Antibody Fv swaps against an Actinomycetes HTH merR-type domain-containing protein

The target is an HTH merR-type domain-containing protein from Actinomycetes.

Target sequence: MRIGELAQATGTSTRALRHYEQSGLLTSRREANGYRTYDPERSVVRVRNIRQLLDVGLTLEDVQDFAPCLDGDVLAAVPSESKLRIARDRLSVLNARIAAQTEARDRLARALEEAEAAGGAA

Starting Fv, numbered sequentially along each chain: VH: QVQLQQPGAELVKPGASVKLSCKASGYTFTNQFMNWVKQRPGQGLEWIGNIFPYNGTINYNERFKSKATLTVDTSSSTAYMQLSSLTSDDSAVYYCARRENGQEPLYYWGQGTLVTVSA VL: EIVMTQAAPSVPVTPGESVSISCRSSKSDLEDPEAYFLYWFLQRPGQSPQLLIYREILRASGVPDRFSGSGSGTAFTLRISRVEAEDVGVYYCLQSYASLLTFGAGTKLELK

Structure prediction before any mutation:
């Protein structure tokens, strides 16, 4: 199947599939006409597994450590210590980004309150 | 312990080719990208490309696509970079580097190979 | 193509002071947060580069807590509090975008 068919079959974009291929998570064959084709059954399973790992908050770099497992049921496996460390590291990054966004929201809220108070006092 | 062993120096003539090696030990070679980085004397770091030994995926910096060819030999856990049509601009230290499992890219570095292109 | 800019080629510092080193990307990390990452490296004279910070904020193993990373979008900062003599060297930012890498030009930290 071609990249557009794979994107449609898995509910992804061709941009995302190109990122997966660059990251070594998805492979294709070059046809004689230069087009890339993907094994329909294997590629659909791999893309679905990649999406499941991304959906739980992992990054494409994290998913590279799962590359040998992407042909099976990746979420059914018992996590290794290295995979747990990946999850903890990702959680730390997410918590820091939440804290930064919360601070930015609080700054905006204070600025809005000050602006409204000044306009009201006029 | 993860180790990346590179030859210390290569002296080559202009117009020739050289094949640099990076022998890996202390981890599963096939599950990690191997990256190659150039540094000319007194200058910054430039990424050349990488290769994923698990399935042979290769990415090149566009500026090096006609200069460098990346390969691996999984049986010897060795990554190779061939540099073609050497000029004085190719005189540099060339590093191999890889990520730690569960950590970030370029955590482990070889000591670098000094390539000198001299008539 | 992504361009990484470190505007200051060098920064002089007195031991004990704090310093910030800046890096700007031509691409926002918010566009592809699962695929875009920023790292900081130190290269001491005569040595291979050493990873300091990964994924913008996490310290690599063995890196003192006086090193911290911050930033998002297109602007990133490495902060070094209480600079020591061993911190002298060239600091590089590096971005990774779906396993394609780009270094900044480097910022040299020099003792006054």
């Amino acid at each position: 199947m071609r990249i557009g068919e794979l994107a449609q079959a898995t509910g992804t974009s061709t941009r995302a599939l190109r990122h997966y291929e660059q990251s070594g998570l998805l492979t294709s064959r070059r046809e004689a006409n230069g087009y890339r084709t993907y094994d329909p059954e294997r590629s659909v399973v791999r893309v679905r597994n990649i999406r499941q790992l991304l959906d739980v908050g992992l990054t494409l770099e994290d998913v590279q450590d799962f590359a040998p497992c992407l042909d099976g049921d990746v979420l059914a496996a018992v996590p290794s210590e290295s995979k747990l460390r990946i999850a903890r590291d990702r959680l730390s990054v997410l918590n820091a980004r939440i804290a930064a966004q919360t601070e930015a929201r609080d700054r905006l809220a204070r600025a809005l309150e000050e602006a409204e108070a000044a306009g009201g006092a006029a | 312990q993860v180790q990346l062993q590179q030859p210390g120096a290569e002296l080559v003539k202009p117009g020739a080719s050289v094949k640099l090696s990076c022998k890996a030990s202390g981890y599963t070679f096939t599950n990690q990208f191997m990256n190659w980085v150039k540094q000319r004397p007194g200058q910054g770091l430039e990424w050349i490309g990488n290769i994923f030994p698990y399935n042979g995926t290769i990415n090149y910096n566009e500026r090096f696509k006609s200069k460098a060819t990346l390969t691996v030999d999984t049986s010897s856990s060795t990554a190779y970079m061939q540099l073609s049509s050497l000029t004085s601009d190719d005189s540099a230290v060339y590093y191999c580097a890889r990520r730690e499992n569960g950590q970030e890219p370029l955590y482990y570095w070889g000591q670098g190979t000094l390539v000198t292109v001299s008539a | 193509e992504i361009v990484m800019t470190q505007a200051a080629p060098s920064v002089p510092v007195t031991p004990g002071e704090s310093v910030s080193i800046s890096c700007r990307s031509s691409k926002s990390d918010l566009e592809d947060p699962e695929a875009y990452f920023l790292y900081w490296f130190l290269q001491r004279p005569g040595q291979s580069p050493q990873l300091l910070i990964y994924r913008e904020i996490l310290r690599a193993s063995g890196v003192p807590d006086r090193f911290s990373g911050s930033g998002s979008g297109t602007a990133f900062t490495l902060r070094i509090s209480r600079v020591e003599a061993e911190d002298v060297g060239v600091y590089y930012c590096l971005q990774s975008y779906a396993s394609l890498l780009t270094f900044g030009a480097g910022t040299k930290l020099e003792l006054k």

Every structure and outcome here is computed, and none rests on a binding measurement.

Round one pairs heavy-chain F33Y and P105F, predicted to come out far behind the starting design, our first template. F33 rests against the target's S23, G24 and Q64, while P105 grazes its E61. The variant cannot be placed reliably, so either the added hydroxyl or the bulky new ring could be responsible.

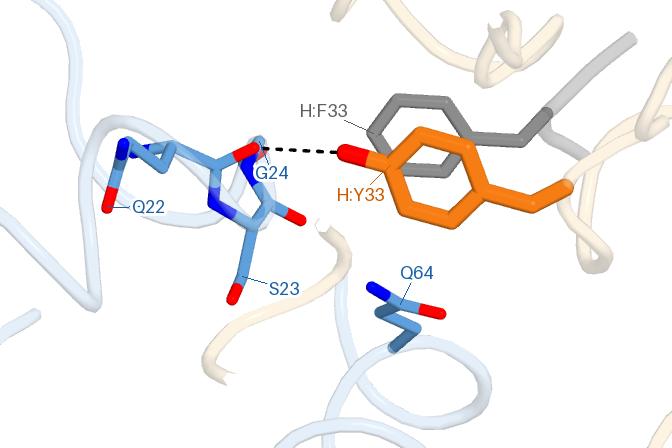
Heavy-chain F33Y beside target Q22, S23, G24 and Q64, with the old side chain gray, the new one orange and target residues blue. Each close-up shows one of several predicted models, with close polar atoms joined by dashes; the description keeps to bonds found in a majority of the models.

When light-chain L100F is introduced in round two, predicted binding is essentially unchanged. Leucine and phenylalanine both lean on the target's Q22, so the extra bulk seems tolerated but unrewarded. The template stays.

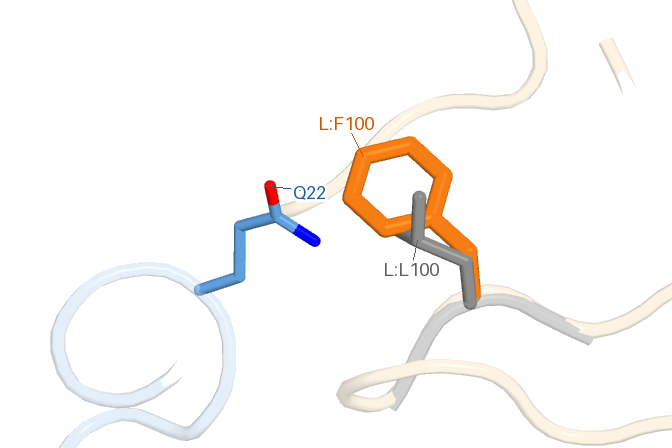
Light-chain L100F beside target Q22.

For round three's light-chain Y97D and A98H, computed affinity declines. Y97 hydrogen-bonds to the target's R15 and H19, whereas the short aspartate only brushes its Q22. H98 keeps alanine's contacts and adds a hydrogen bond to target H19, which may not make up for the lost tyrosine. Neither swap is kept.

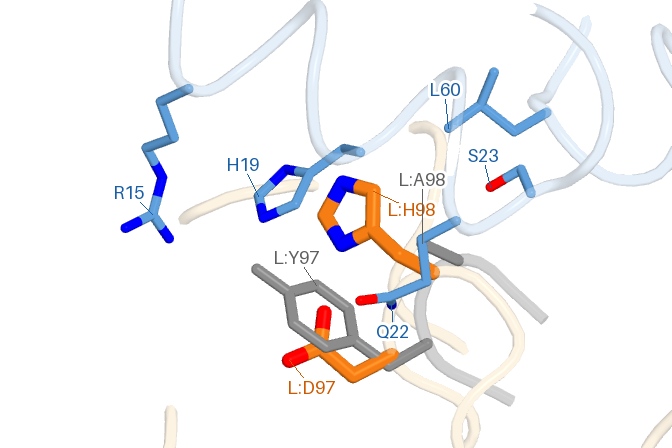
Light-chain Y97D and A98H among target R15, H19, Q22, S23 and L60.

In round four, the light-chain E56Q variant's affinity is estimated to be close to the template's. A salt bridge to the target's R97 fades to a glancing contact, suggesting that this bridge contributes little. The glutamate stays.

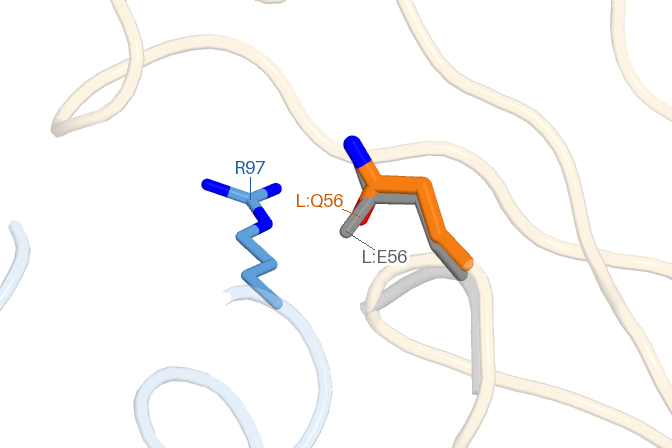
Light-chain E56Q beside target R97.

Round five's heavy-chain R99G should come out far behind the template. The arginine forms a salt bridge with the target's D65 and hydrogen-bonds to its E61 backbone. Glycine makes no lasting contact, and heavy-chain G102 also lets go of target D65. A long, positive side chain appears to anchor CDR-H3 to this acidic patch.

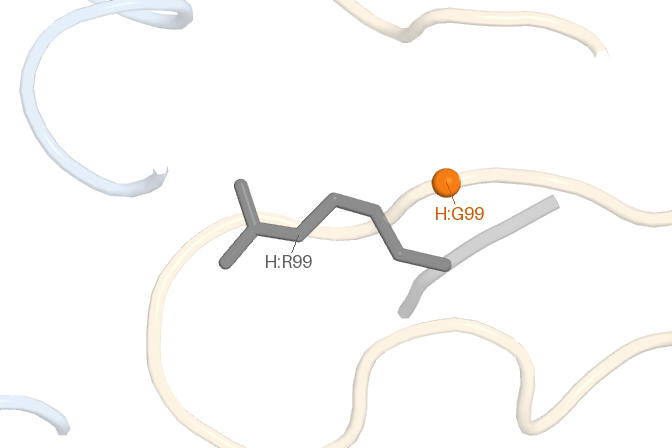
Heavy-chain R99G, with the old binder overlaid on the new pose and no target residue near enough to draw.

With heavy-chain Q103E and light-chain A98V in round six, predicted binding improves. Valine keeps alanine's contacts and adds side-chain packing against the target's Q22. Residue 103 goes from skimming the target's R85 and D89 to a backbone hydrogen bond with R85, despite sitting near its E81.

Heavy-chain R99 also gains a salt bridge to target E61, and heavy-chain N101 replaces G102 in bonding to target D65, while light-chain Y97 leaves target H19. The credit cannot be divided, and both swaps enter the template.

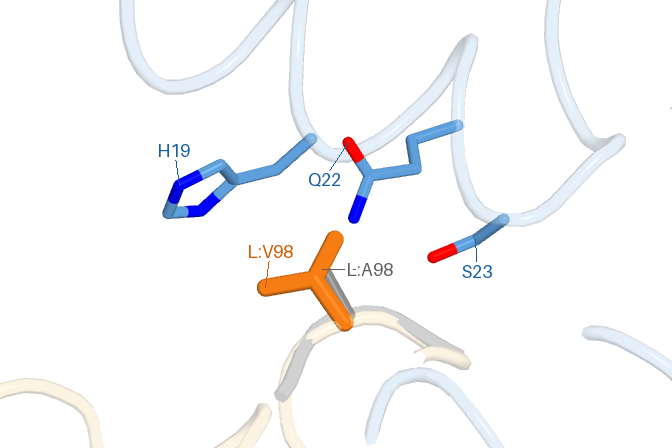
Light-chain A98V beside target H19, Q22 and S23.

For light-chain P33E in round seven, modelled affinity declines. Proline hardly meets the target, and glutamate gains a salt bridge to its R97. However, heavy-chain R99 and N101 lose their hydrogen bonds to target E61 and D65. Perhaps proline's rigidity helps seat the Fv, and it is retained.

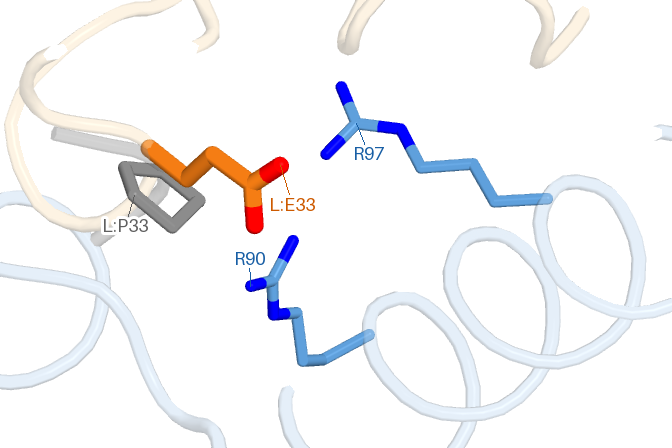
Light-chain P33E near target R90 and R97.

Round eight's light-chain Y97W has a lower estimated affinity than the template. Tryptophan loses the hydrogen bond to the target's R15 and only skims R15, H19 and Q22, while heavy-chain N101 loses its bond to target D65. As with aspartate earlier, tyrosine's well-placed hydroxyl is probably missed.

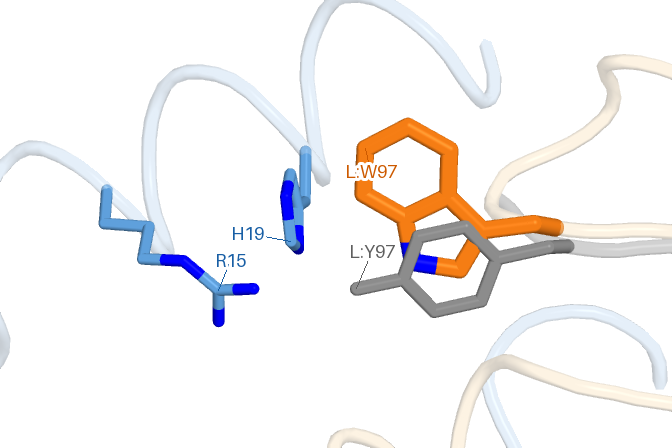
Light-chain Y97W beside target R15 and H19.

If heavy-chain N31F and G102S are tested together, as in round nine, they should land far behind the template. Residue 31 touches the target's P68 either way. Serine trades glycine's backbone bond to target R85 for a bond to D65, which heavy-chain N101 releases. The loop may prefer glycine, though the pairing leaves that open.

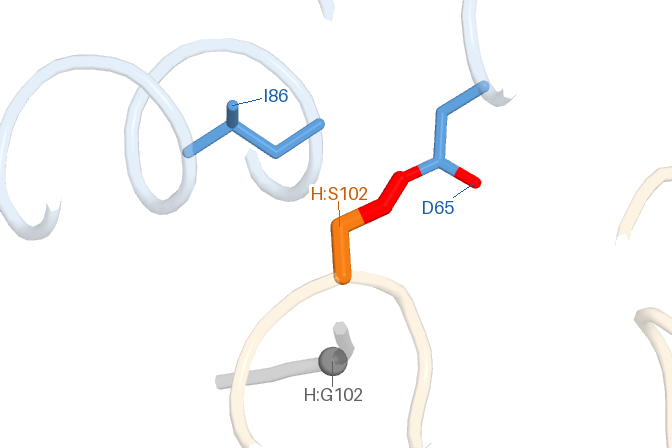
Heavy-chain G102S near target D65 and I86, with the old binder overlaid on the new pose.

When round ten introduces light-chain F37E, predicted binding improves. Glutamate keeps phenylalanine's packing against the target's T59 and E61, and adds a hydrogen bond to T59 and a salt bridge to R90. Light-chain R55 also gains a bridge to target D89. These gains apparently outweigh repulsion from the target's nearby E61 and D62, and the swap joins the template.

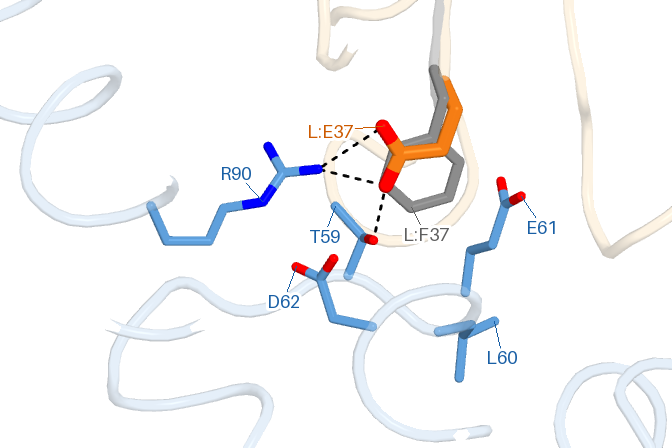
Light-chain F37E among target T59, L60, E61, D62 and R90.

For light-chain Y39F and S99A in round eleven, computed affinity falls sharply. Each swap removes a hydroxyl: Y39's bonds to the target's E61, and S99's to its Q64. No dependable pose emerges, which suggests that at least one of those bonds matters.

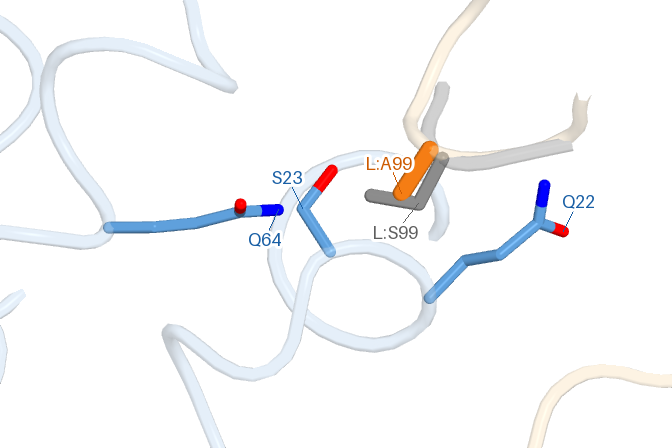
Light-chain S99A near target Q22, S23 and Q64, overlaid on the earlier design's pose.

Round twelve's light-chain L58S is estimated to bind far more weakly than the template. Leucine lies against the target's D89 and V93, and with serine the complex becomes uncertain. A small polar side chain probably cannot cover that nonpolar valine.

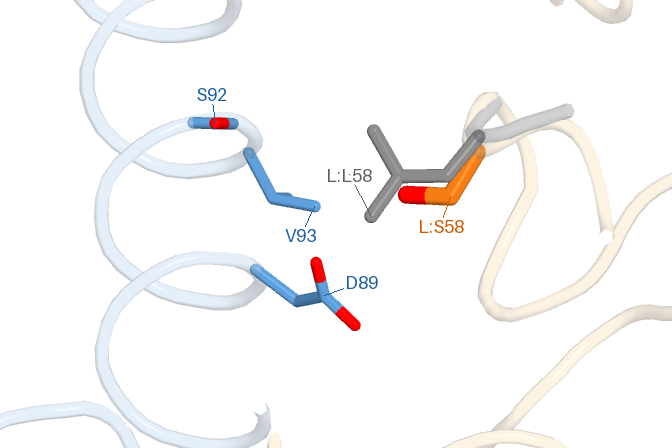
Light-chain L58S near target D89, S92 and V93, overlaid on the earlier design's pose.

In round thirteen, light-chain V98Q and S99R should finish far behind the template. Glutamine gains a hydrogen bond to the target's H19 but gives up valine's packing on Q22. Arginine exchanges serine's bond to target Q64 for a salt bridge to E61. Despite the attractive new contacts, longer side chains may fit CDR-L3 poorly here.

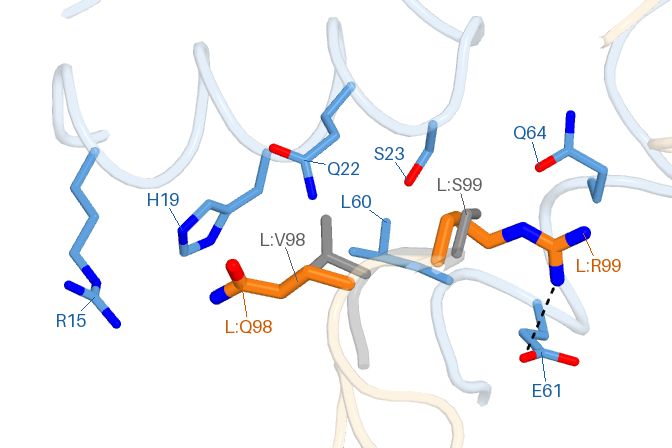
Light-chain V98Q and S99R among target H19, Q22, S23, E61 and Q64.

With heavy-chain Y54R and light-chain Y39L in round fourteen, predicted binding is greatly weakened. The first removes a ring from the target's A67 and P68, and the second again removes the hydroxyl bonded to its E61. The pose is unresolved, and either loss could explain it.

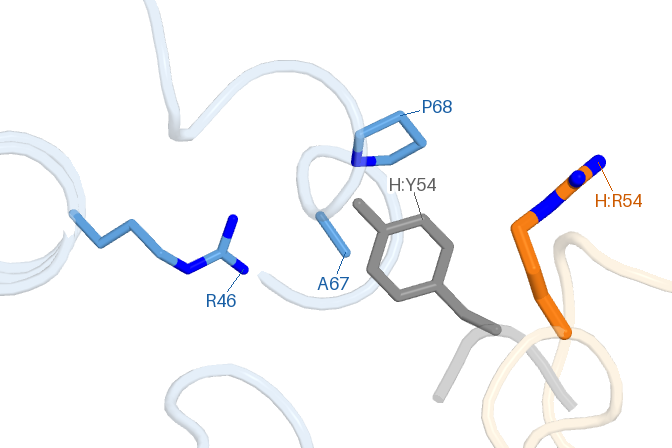
Heavy-chain Y54R near target R46, A67 and P68, overlaid on the earlier design's pose.

For round fifteen's light-chain I57K, modelled affinity drops steeply. Isoleucine sits against the target's V93, and the lysine variant finds no trustworthy placement. A positive charge plausibly suits neither that valine nor the target's nearby R97.

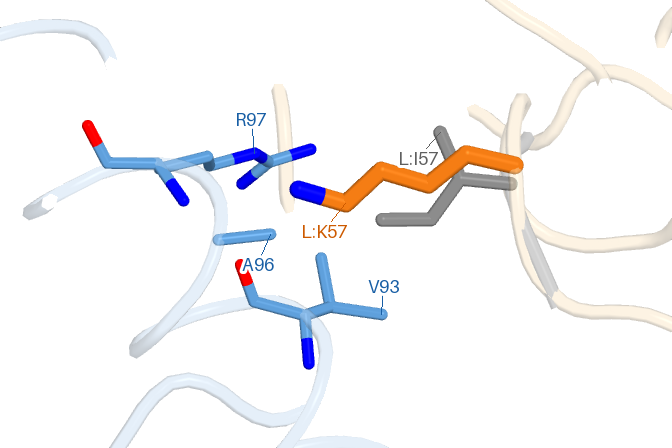
Light-chain I57K near target V93, A96 and R97, overlaid on the earlier design's pose.

In round sixteen, heavy-chain G102L with light-chain Y97R has an estimated affinity far below the template's. G102 lies lightly against the target's S82 and R85, and Y97 bonds to its R15. Leucine might distort the loop and arginine might repel R15, but the pose is too uncertain to tell.

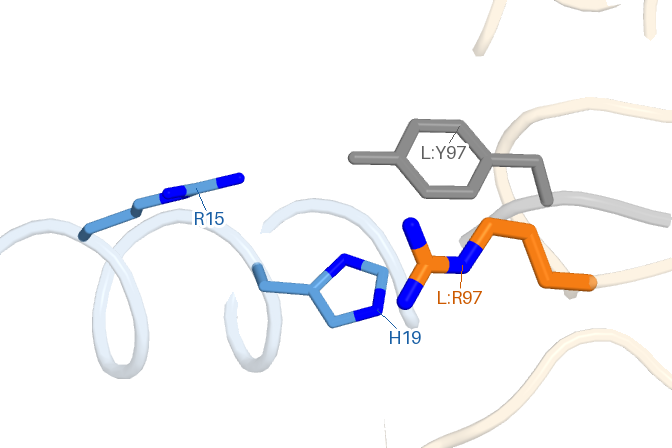
Light-chain Y97R beside target R15 and H19.

Round seventeen combines heavy-chain E100Q and light-chain E34G, which should come out ahead of the template. E100 initially bridged to the target's R85, but by now neither it nor glutamine holds a steady contact. G34 loses glutamate's packing on target L54 but keeps the backbone bond to L60, and light-chain E56 gains a bridge to target R90. Shedding negative charge near an acidic surface may help, though the contacts do not settle it. Both swaps are kept.

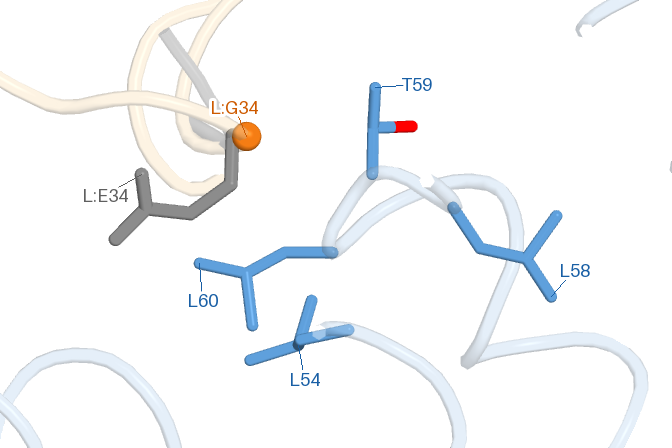
Light-chain E34G near target L54, L58, T59 and L60.

That makes the best design, predicted to bind far better than the start and with a confidently modelled interface. It carries heavy-chain E100Q and Q103E and light-chain E34G, F37E and A98V.

Final sequence: VH: QVQLQQPGAELVKPGASVKLSCKASGYTFTNQFMNWVKQRPGQGLEWIGNIFPYNGTINYNERFKSKATLTVDTSSSTAYMQLSSLTSDDSAVYYCARRQNGEEPLYYWGQGTLVTVSA VL: EIVMTQAAPSVPVTPGESVSISCRSSKSDLEDPGAYELYWFLQRPGQSPQLLIYREILRASGVPDRFSGSGSGTAFTLRISRVEAEDVGVYYCLQSYVSLLTFGAGTKLELK

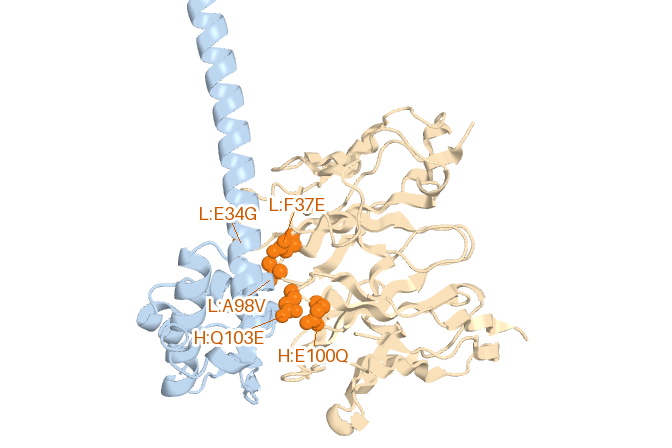
The final complex, with the target pale blue, the binder pale orange and side chains that differ from the start as orange spheres.

So what does this target want? The predictions favor hydrogen-bond donors around its E61, Q64 and D65, most clearly arginine at heavy-chain 99. They also favor glutamate at light-chain 37 for target T59 and R90, hydrophobic side chains at light-chain 57 and 58 over target V93, and tyrosine at light-chain 97 for target R15. Paired swaps give softer support to the hydroxyls of light-chain Y39 and S99, a compact light-chain V98, and heavy-chain F33, Y54 and G102.

Avoid making the contacts with target V93 polar, replacing light-chain P33 with glutamate, or adding bulk at heavy-chain 102 and light-chain 99. Above all, judge a new salt bridge by what it displaces, since it can come with a lower predicted affinity when existing hydrogen bonds are lost.